The target is a putative pre-16S rRNA nuclease from Bacillota.

Target sequence: MKILAVDLGDTRTGLAVSDDSEFLASPVCIITERNKDVLLEKITDQAKQLGVCALVMGYPRNMDGSAGPRAQLCAQFAERLKESTGLPVTLWDERCTTVVATGYLNTTNVRGKKRKAVMDAAAASIILQDYLDYRRNQNR

Starting binder sequence: QDESDEEAYRRVARLARRRLKRIARRRGRKEPSRREIFAMIIALSIFRVMGDKDPDAVLDLIESLLEQ

Predicted structure:
Amino acid sequence: MKILAVDLGDTRTGLAVSDDSEFLASPVCIITERNKDVLLEKITDQAKQLGVCALVMGYPRNMDGSAGPRAQLCAQFAERLKESTGLPVTLWDERCTTVVATGYLNTTNVRGKKRKAVMDAAAASIILQDYLDYRRNQNR
Amino acid sequence: QDESDEEAYRRVARLARRRLKRIARRRGRKEPSRREIFAMIIALSIFRVMGDKDPDAVLDLIESLLEQ
Repeated sequence: MKILAVDLGDTRTGLAVSDDSEFLASPVCIITERNKDVLLEKITDQAKQLGVCALVMGYPRNMDGSAGPRAQLCAQFAERLKESTGLPVTLWDERCTTVVATGYLNTTNVRGKKRKAVMDAAAASIILQDYLDYRRNQNR
Repeated sequence: QDESDEEAYRRVARLARRRLKRIARRRGRKEPSRREIFAMIIALSIFRVMGDKDPDAVLDLIESLLEQ
């Protein structure tokens, strides 16, 4: 059973997928696309090509826990994804993903613009792995 | 080798997943830990961004992140 994670961005949207048997997240790609209608099509095509059965999408709450405009846009896009793919889409709180990734990056020599690019590439995988870990801890 | 960037990435990702499973087994576990998985995710993300020419560098980075 494969799950596709989506880290929605204004220009760069990250995708990650789980494996069938071990629930390990790994990156798929970054889609550079500002048109959300075209982005929706590209994500839907990836979901079909990968044979996923569900999606999880990052839900970027403010640090105080409130849902801002970006979280609302993500929720609206998630509904469109559900309609386009015919698959369940779960929203997942991503407040901790940046902290985790930053911690690992601090032990490397990656600086500047490349640091942000690495964070963007990692974000979908981190969201997905947190979701997979949550699911594994549920009464399976 | 004239392998596309996506093909190279997928190959390195497969190698990284295999290494992670071996690390878990060496440490007495069936599944990789959260720490091990995040090390892999960061190493693969760096490989993708930097255009690394040597896939062994990714595997070495995973090991290095786990030694801290």

All structures and outcomes described here were computed, and none was measured in an experiment.

Trial 1, R35I, left predicted binding about the same as for the starting design, which remained the reference. The binder's Arg35 made a backbone hydrogen bond with the target's Tyr104, and isoleucine kept it while adding side-chain packing. The pose shifted, however, and the binder's Phe38 lost contact with the target's Tyr104 and Gln129, perhaps offsetting the additions.

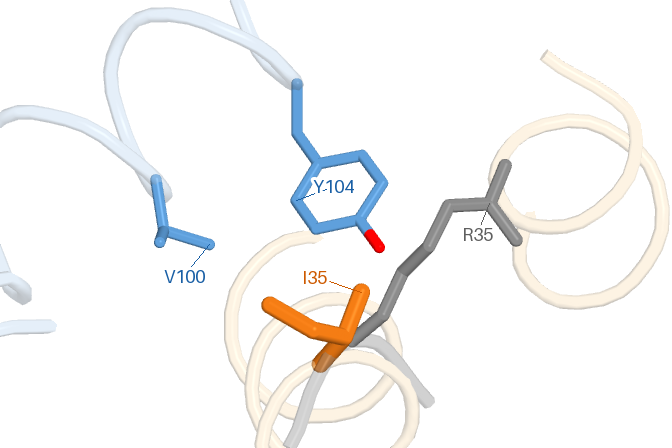
R35I near the target's Val100 and Tyr104, with the old binder laid onto the new pose; in close-ups, old side chains are gray, new ones orange and target residues blue. Each close-up shows one of several predicted models, with close polar atoms joined by dashes; the text goes by what most predictions agree on, which may be fewer bonds.

In trial 2, L44M made no appreciable difference to the modelled interface. The binder's Leu44 only grazed the target's Pro27, and methionine found no lasting partner, so little seemed to be at stake.

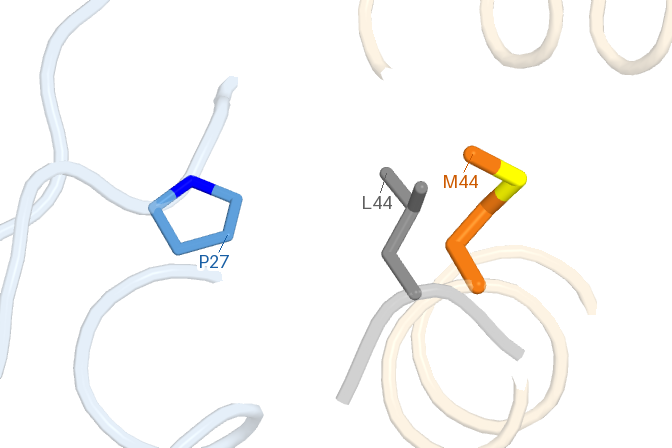
L44M beside the target's Pro27.

Trial 3, I37N/L65N, was also predicted to be neutral. At binder position 37, asparagine gave up packing against the target's Leu24, stayed against Gln129 and hydrogen-bonded to Asp133. Asn65 replaced a loosely engaged leucine, meeting the target's Tyr104 and hydrogen-bonding to Thr107. Polar groups must shed water to pair up, which may explain why new hydrogen bonds brought no net benefit.

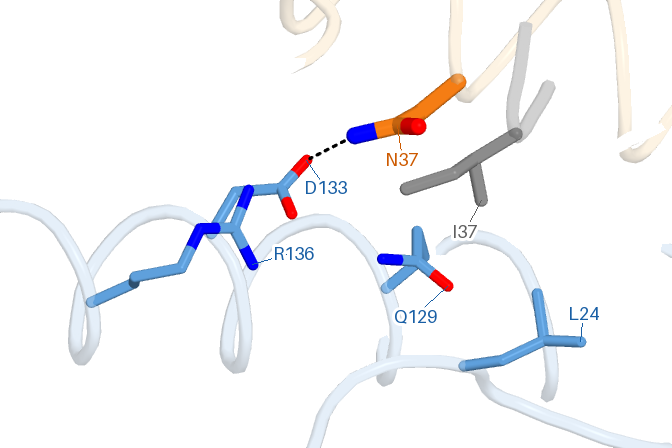
I37N with the target's Leu24, Gln129, Asp133 and Arg136.

With Q68E in trial 4, expected binding was essentially unchanged. The binder's terminal glutamine merely brushed the target's Thr107, and glutamate made no persistent contact, suggesting that the added charge lay outside the working interface.

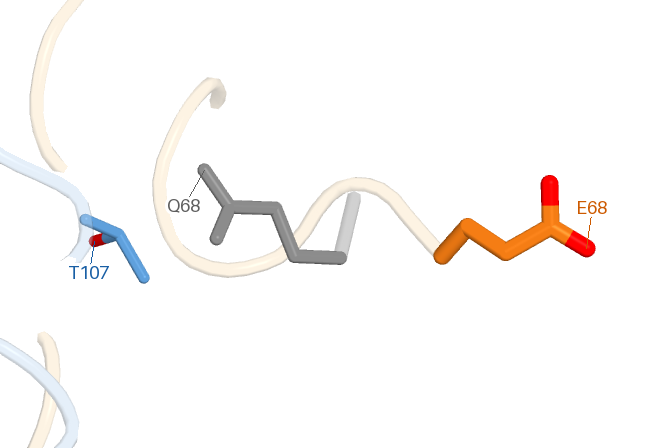
Q68E near the target's Thr107.

Trial 5, R48V, gave a better predicted binder and became the reference. Arg48, on the binder's second helix, had hydrogen-bonded to the backbone of the target's Val28, whereas valine had no steady partner. Elsewhere, the binder's Glu6 gained a hydrogen bond to the target's Gln46, and Phe38 lost the target's Ile126. These contacts did not clearly explain the gain, though holding a long, charged side chain in place may have cost more than its bond returned.

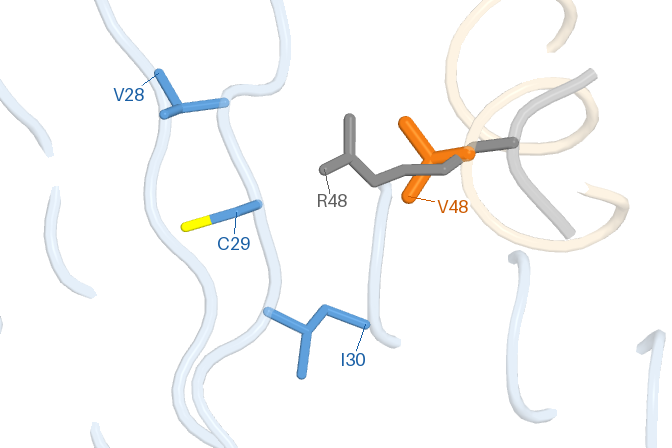
R48V beside the target's Val28, Cys29 and Ile30.

In trial 6, I41H/I42V made the modelled interface deteriorate. The binder's Ile41 had rested against the target's Ala122 and Ser125. Histidine left Ala122, reached Ala25 and Ile126, and hydrogen-bonded to Gln129, while Val42 added the target's Tyr104 and Leu105 to an existing Ala101 contact. But the pose shifted, and the binder's Glu6, Arg17 and Pro32 each lost an interaction. The rigid ring may have been awkward to accommodate, although the two edits were not separated.

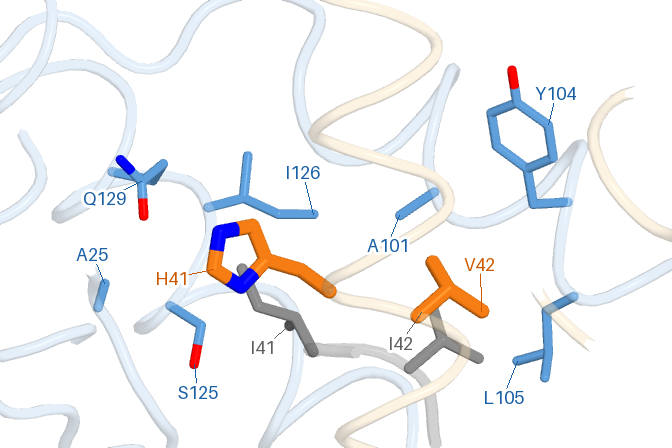
I41H/I42V among the target's Ala25, Ala101, Tyr104, Leu105, Ser125, Ile126 and Gln129.

Trial 7, R17Q, produced neither a predicted gain nor a loss. On the binder's first helix, glutamine reproduced arginine's packing against the target's Leu24 and its hydrogen bond to Ser26. A positive charge therefore appeared unnecessary here.

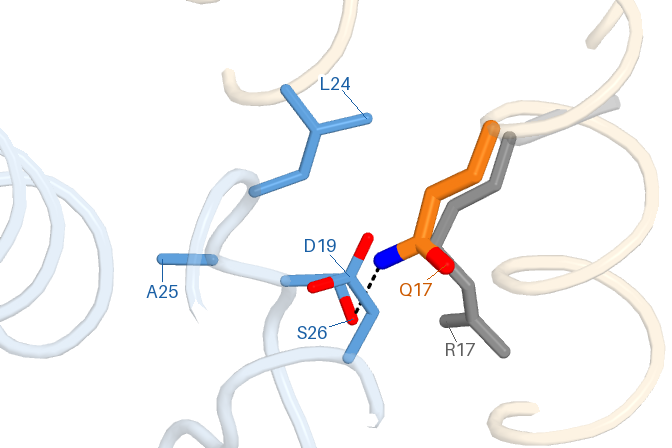
R17Q with the target's Asp19, Leu24, Ala25 and Ser26.

P32E, in trial 8, was a poorer predicted binder. Pro32, in the loop before the binder's second helix, had nestled against the target's Phe23 and Leu24, while glutamate only skimmed Phe23. The binder's Glu6 also lost its hydrogen bond. A charged, flexible side chain was probably a poor match for this hydrophobic patch, and removing proline may have loosened the loop.

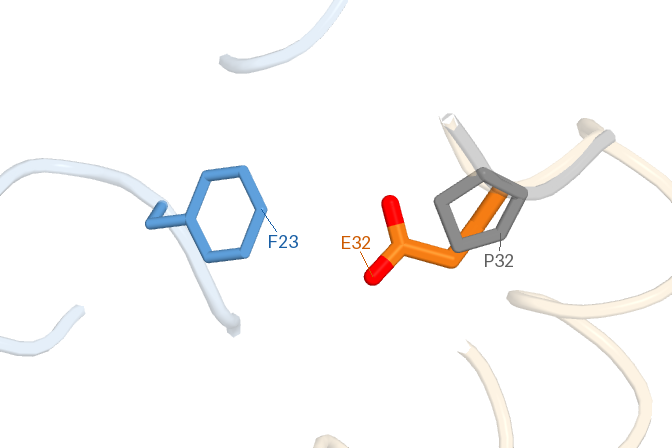
P32E beside the target's Phe23, with the old binder laid onto the new pose.

Trial 9, R34M/M50I, was expected to be a weaker binder. The binder's Arg34 had formed salt bridges with the target's Asp130 and Asp133; methionine lay against Gln129 and Asp133 but could not pair with their polar groups. At the helix's other end, Met50 had reached the target's Val110 and Lys114, contacts the shorter isoleucine lost. Either change could have accounted for the result.

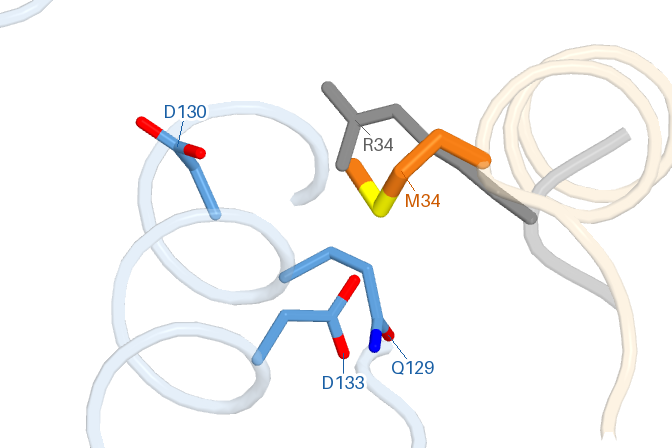
R34M with the target's Gln129, Asp130 and Asp133.

In trial 10, E6T/I41S brought a large predicted loss. The edits removed the binder glutamate that bonded to the target's Gln46 and the isoleucine that covered Ala122 and Ser125. The binder could no longer be placed reliably, so new contacts could not be read. Serine may have left a central space underfilled, but Thr6 could also have contributed.

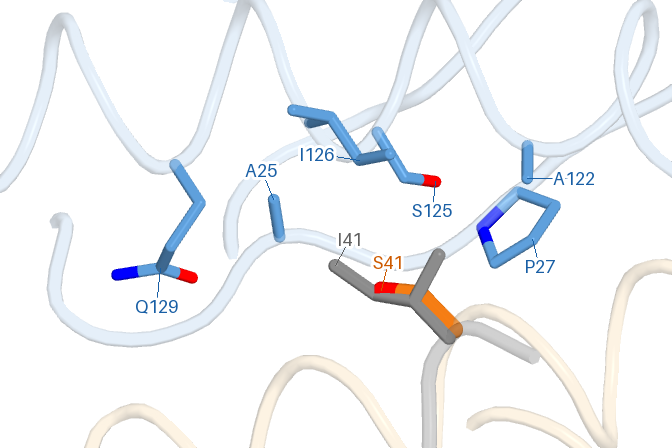
I41S near the target's Ala25, Pro27, Ala122, Ser125, Ile126 and Gln129.

With S4T/F38I/I42V in trial 11, the modelled interface improved, and this design became the reference. Binder position 4 stayed clear of the target. Ile38 kept phenylalanine's contacts with the target's Val100 and Tyr104, exchanging Gln129 for Ala101, and Val42 touched Tyr104 as well as Ala101. The binder's Arg34 lost its salt bridge to Asp133. Smaller branched side chains may have fitted this target helix more snugly. I42V had also appeared in the unfavorable trial 6, so its own contribution remained uncertain.

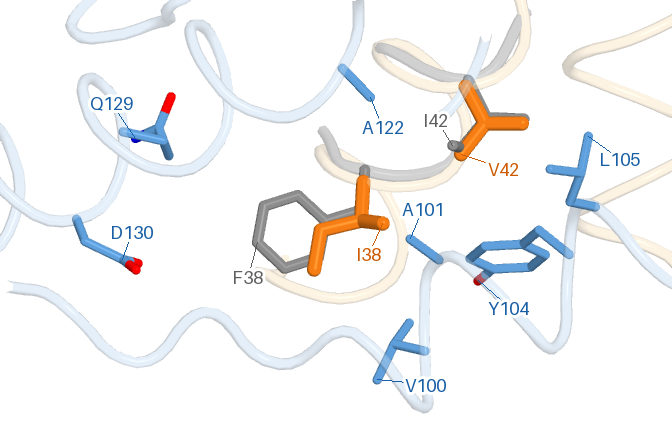
F38I/I42V against the target's Val100, Ala101, Tyr104 and neighboring residues.

Trial 12, R35A/I37T/L65P/L66I, was a far poorer predicted binder. Ala35 lost the backbone hydrogen bond to the target's Tyr104 and most contact with Val100, while Thr37 kept Gln129 but lost Leu24. Pro65 gave up leucine's packing with Tyr104, and Ile66 made no steady contact. The binder's Ile38 also left Tyr104. Uncovering that ring was a plausible cause, as was proline disrupting the binder's third helix, but no edit was isolated.

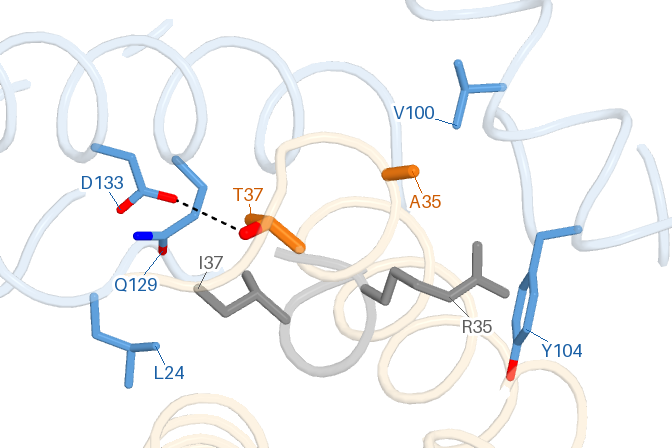
I37T and R35A with the target's Leu24, Val100, Tyr104, Gln129 and Asp133.

In trial 13, R17M/I41Q yielded a predicted gain and was carried forward as the reference. Met17 kept contact with the target's Leu24 but surrendered arginine's salt bridge to Glu22 and hydrogen bond to Ser26. Gln41 left the target's Ala122, stayed against Ser125 and Ile126, and hydrogen-bonded to Ser125 and the backbone of Ala25. Longer than serine and more flexible than histidine, glutamine may have suited this partly polar site by bridging a target strand and helix. The credit could not be divided between the edits.

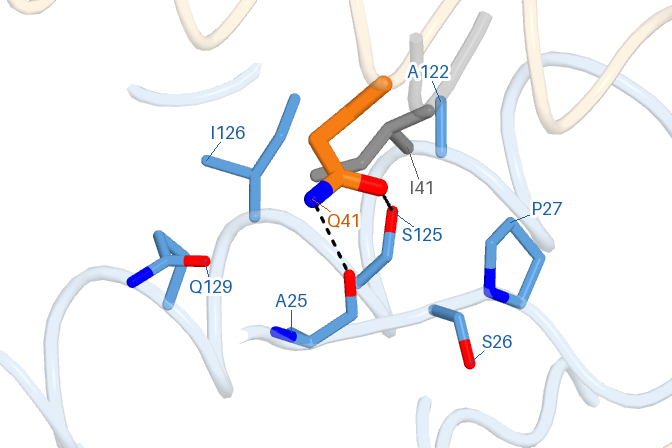
I41Q among the target's Ala25, Ser26, Pro27, Ala122, Ser125, Ile126 and Gln129.

Trial 14, R10I/R14N/R34N/S45L, was expected to be a much weaker binder, and no trustworthy placement emerged. The binder's Arg10 had lain by the target's Val17 and like-charged Lys2, Arg14 had grazed Leu24, and Arg34 had paired with Asp130. Ser45 had fitted against the target's Ala121 and Ala122, hydrogen-bonding to the latter's backbone. Leucine may have been too bulky there, though the lost salt bridge or the other edits could also have mattered.

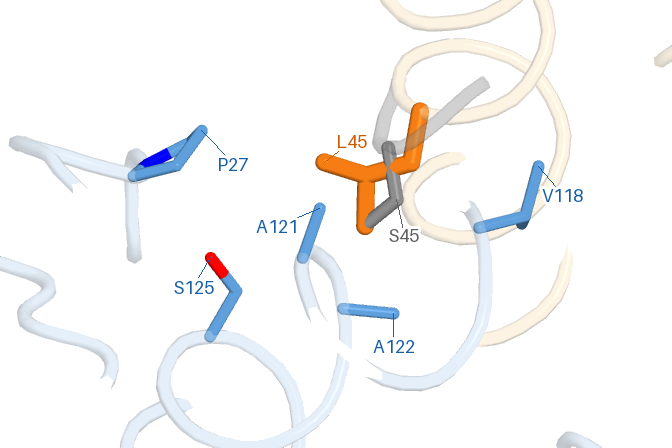
S45L facing the target's Pro27, Val118, Ala121, Ala122 and Ser125.

V49A, in trial 15, made the modelled interface deteriorate sharply. The binder's Val49 had touched the target's Ala117 and Val118, but alanine reached only Val118. Contacts along the binder's first helix also rearranged, with Glu6 leaving the target's Val17 and Leu50 and Tyr9 meeting Ser26 and Pro27. This single edit suggested that valine's extra hydrophobic bulk helped seat the end of the second helix.

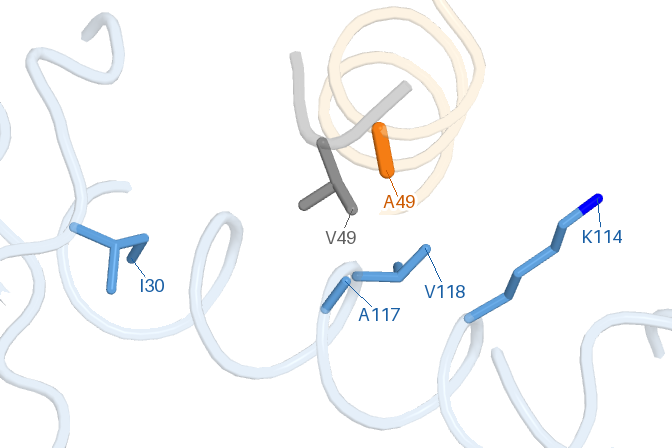
V49A with the target's Ile30, Lys114, Ala117 and Val118.

Trial 16, A13I/E31R/M40A/E67N, was expected to be a stronger binder and became the reference. Binder position 13 moved its contact from the target's Leu24 to Ser26. Arg31 lay against the target's Arg136 despite their like charges, where glutamate had made no steady contact, and neither Ala40 nor Asn67 engaged the target. The binder's Glu6 gained a hydrogen bond to the target's Gln49, and Tyr9 one to the backbone of Pro27, while Arg10 moved away from the target's Lys2. A better-seated first helix may have explained the gain, but no single edit could be credited.

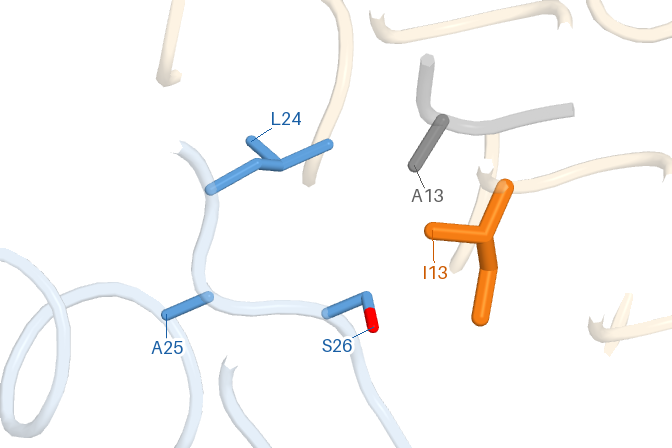
A13I beside the target's Leu24, Ala25 and Ser26.

The design from trial 16 was the best overall, a far better predicted binder than the start, with a confidently modelled interface. It carried S4T/A13I/R17M/E31R/F38I/M40A/I41Q/I42V/R48V/E67N.

Final binder sequence: QDETDEEAYRRVIRLAMRRLKRIARRRGRKRPSRREIIAAQVALSIFVVMGDKDPDAVLDLIESLLNQ

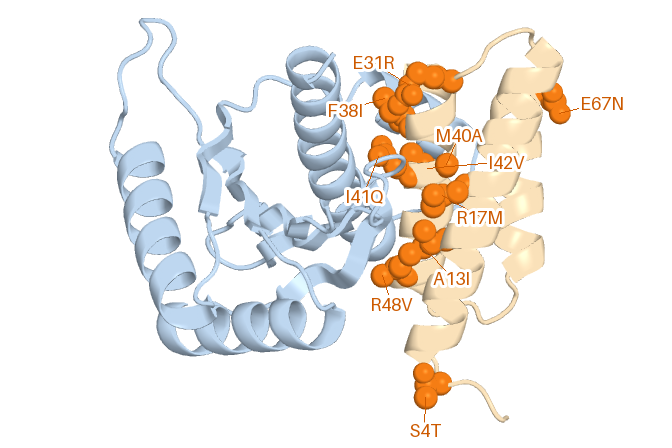
The final complex, with the target pale blue, the binder pale orange and side chains that differ from the start shown as orange spheres.

For this target, the predictions favored a binder whose second helix carried most of the interface. That meant branched hydrophobic side chains at binder positions 38 and 42 against the target's Val100, Ala101 and Tyr104, and nonpolar bulk from Ile46, Val49 and Met50 against the target's Leu105, Val110, Lys114, Ala117 and Val118. Between these groups, the best design used a small Ser45 against the target's Ala121 and Ala122, and Gln41 to hydrogen-bond with Ala25, Ser125 and Gln129. The binder's Arg34 paired with the target's Asp130, while Pro32 and the first helix's Met17 and Leu20 covered the hydrophobic patch at the target's Phe23 and Leu24.

Single edits gave the clearest guidance: the predictions favored valine over arginine at binder position 48, and disfavored alanine at 49 and glutamate at 32. Combined edits gave more tentative warnings against bulk at 45, serine or histidine at 41, losing the charge at 34, proline at 65 and uncovering the target's Tyr104. The substitutions tried at binder positions 44 and 68 mattered little, and extra contacts alone did not reliably bring a predicted gain.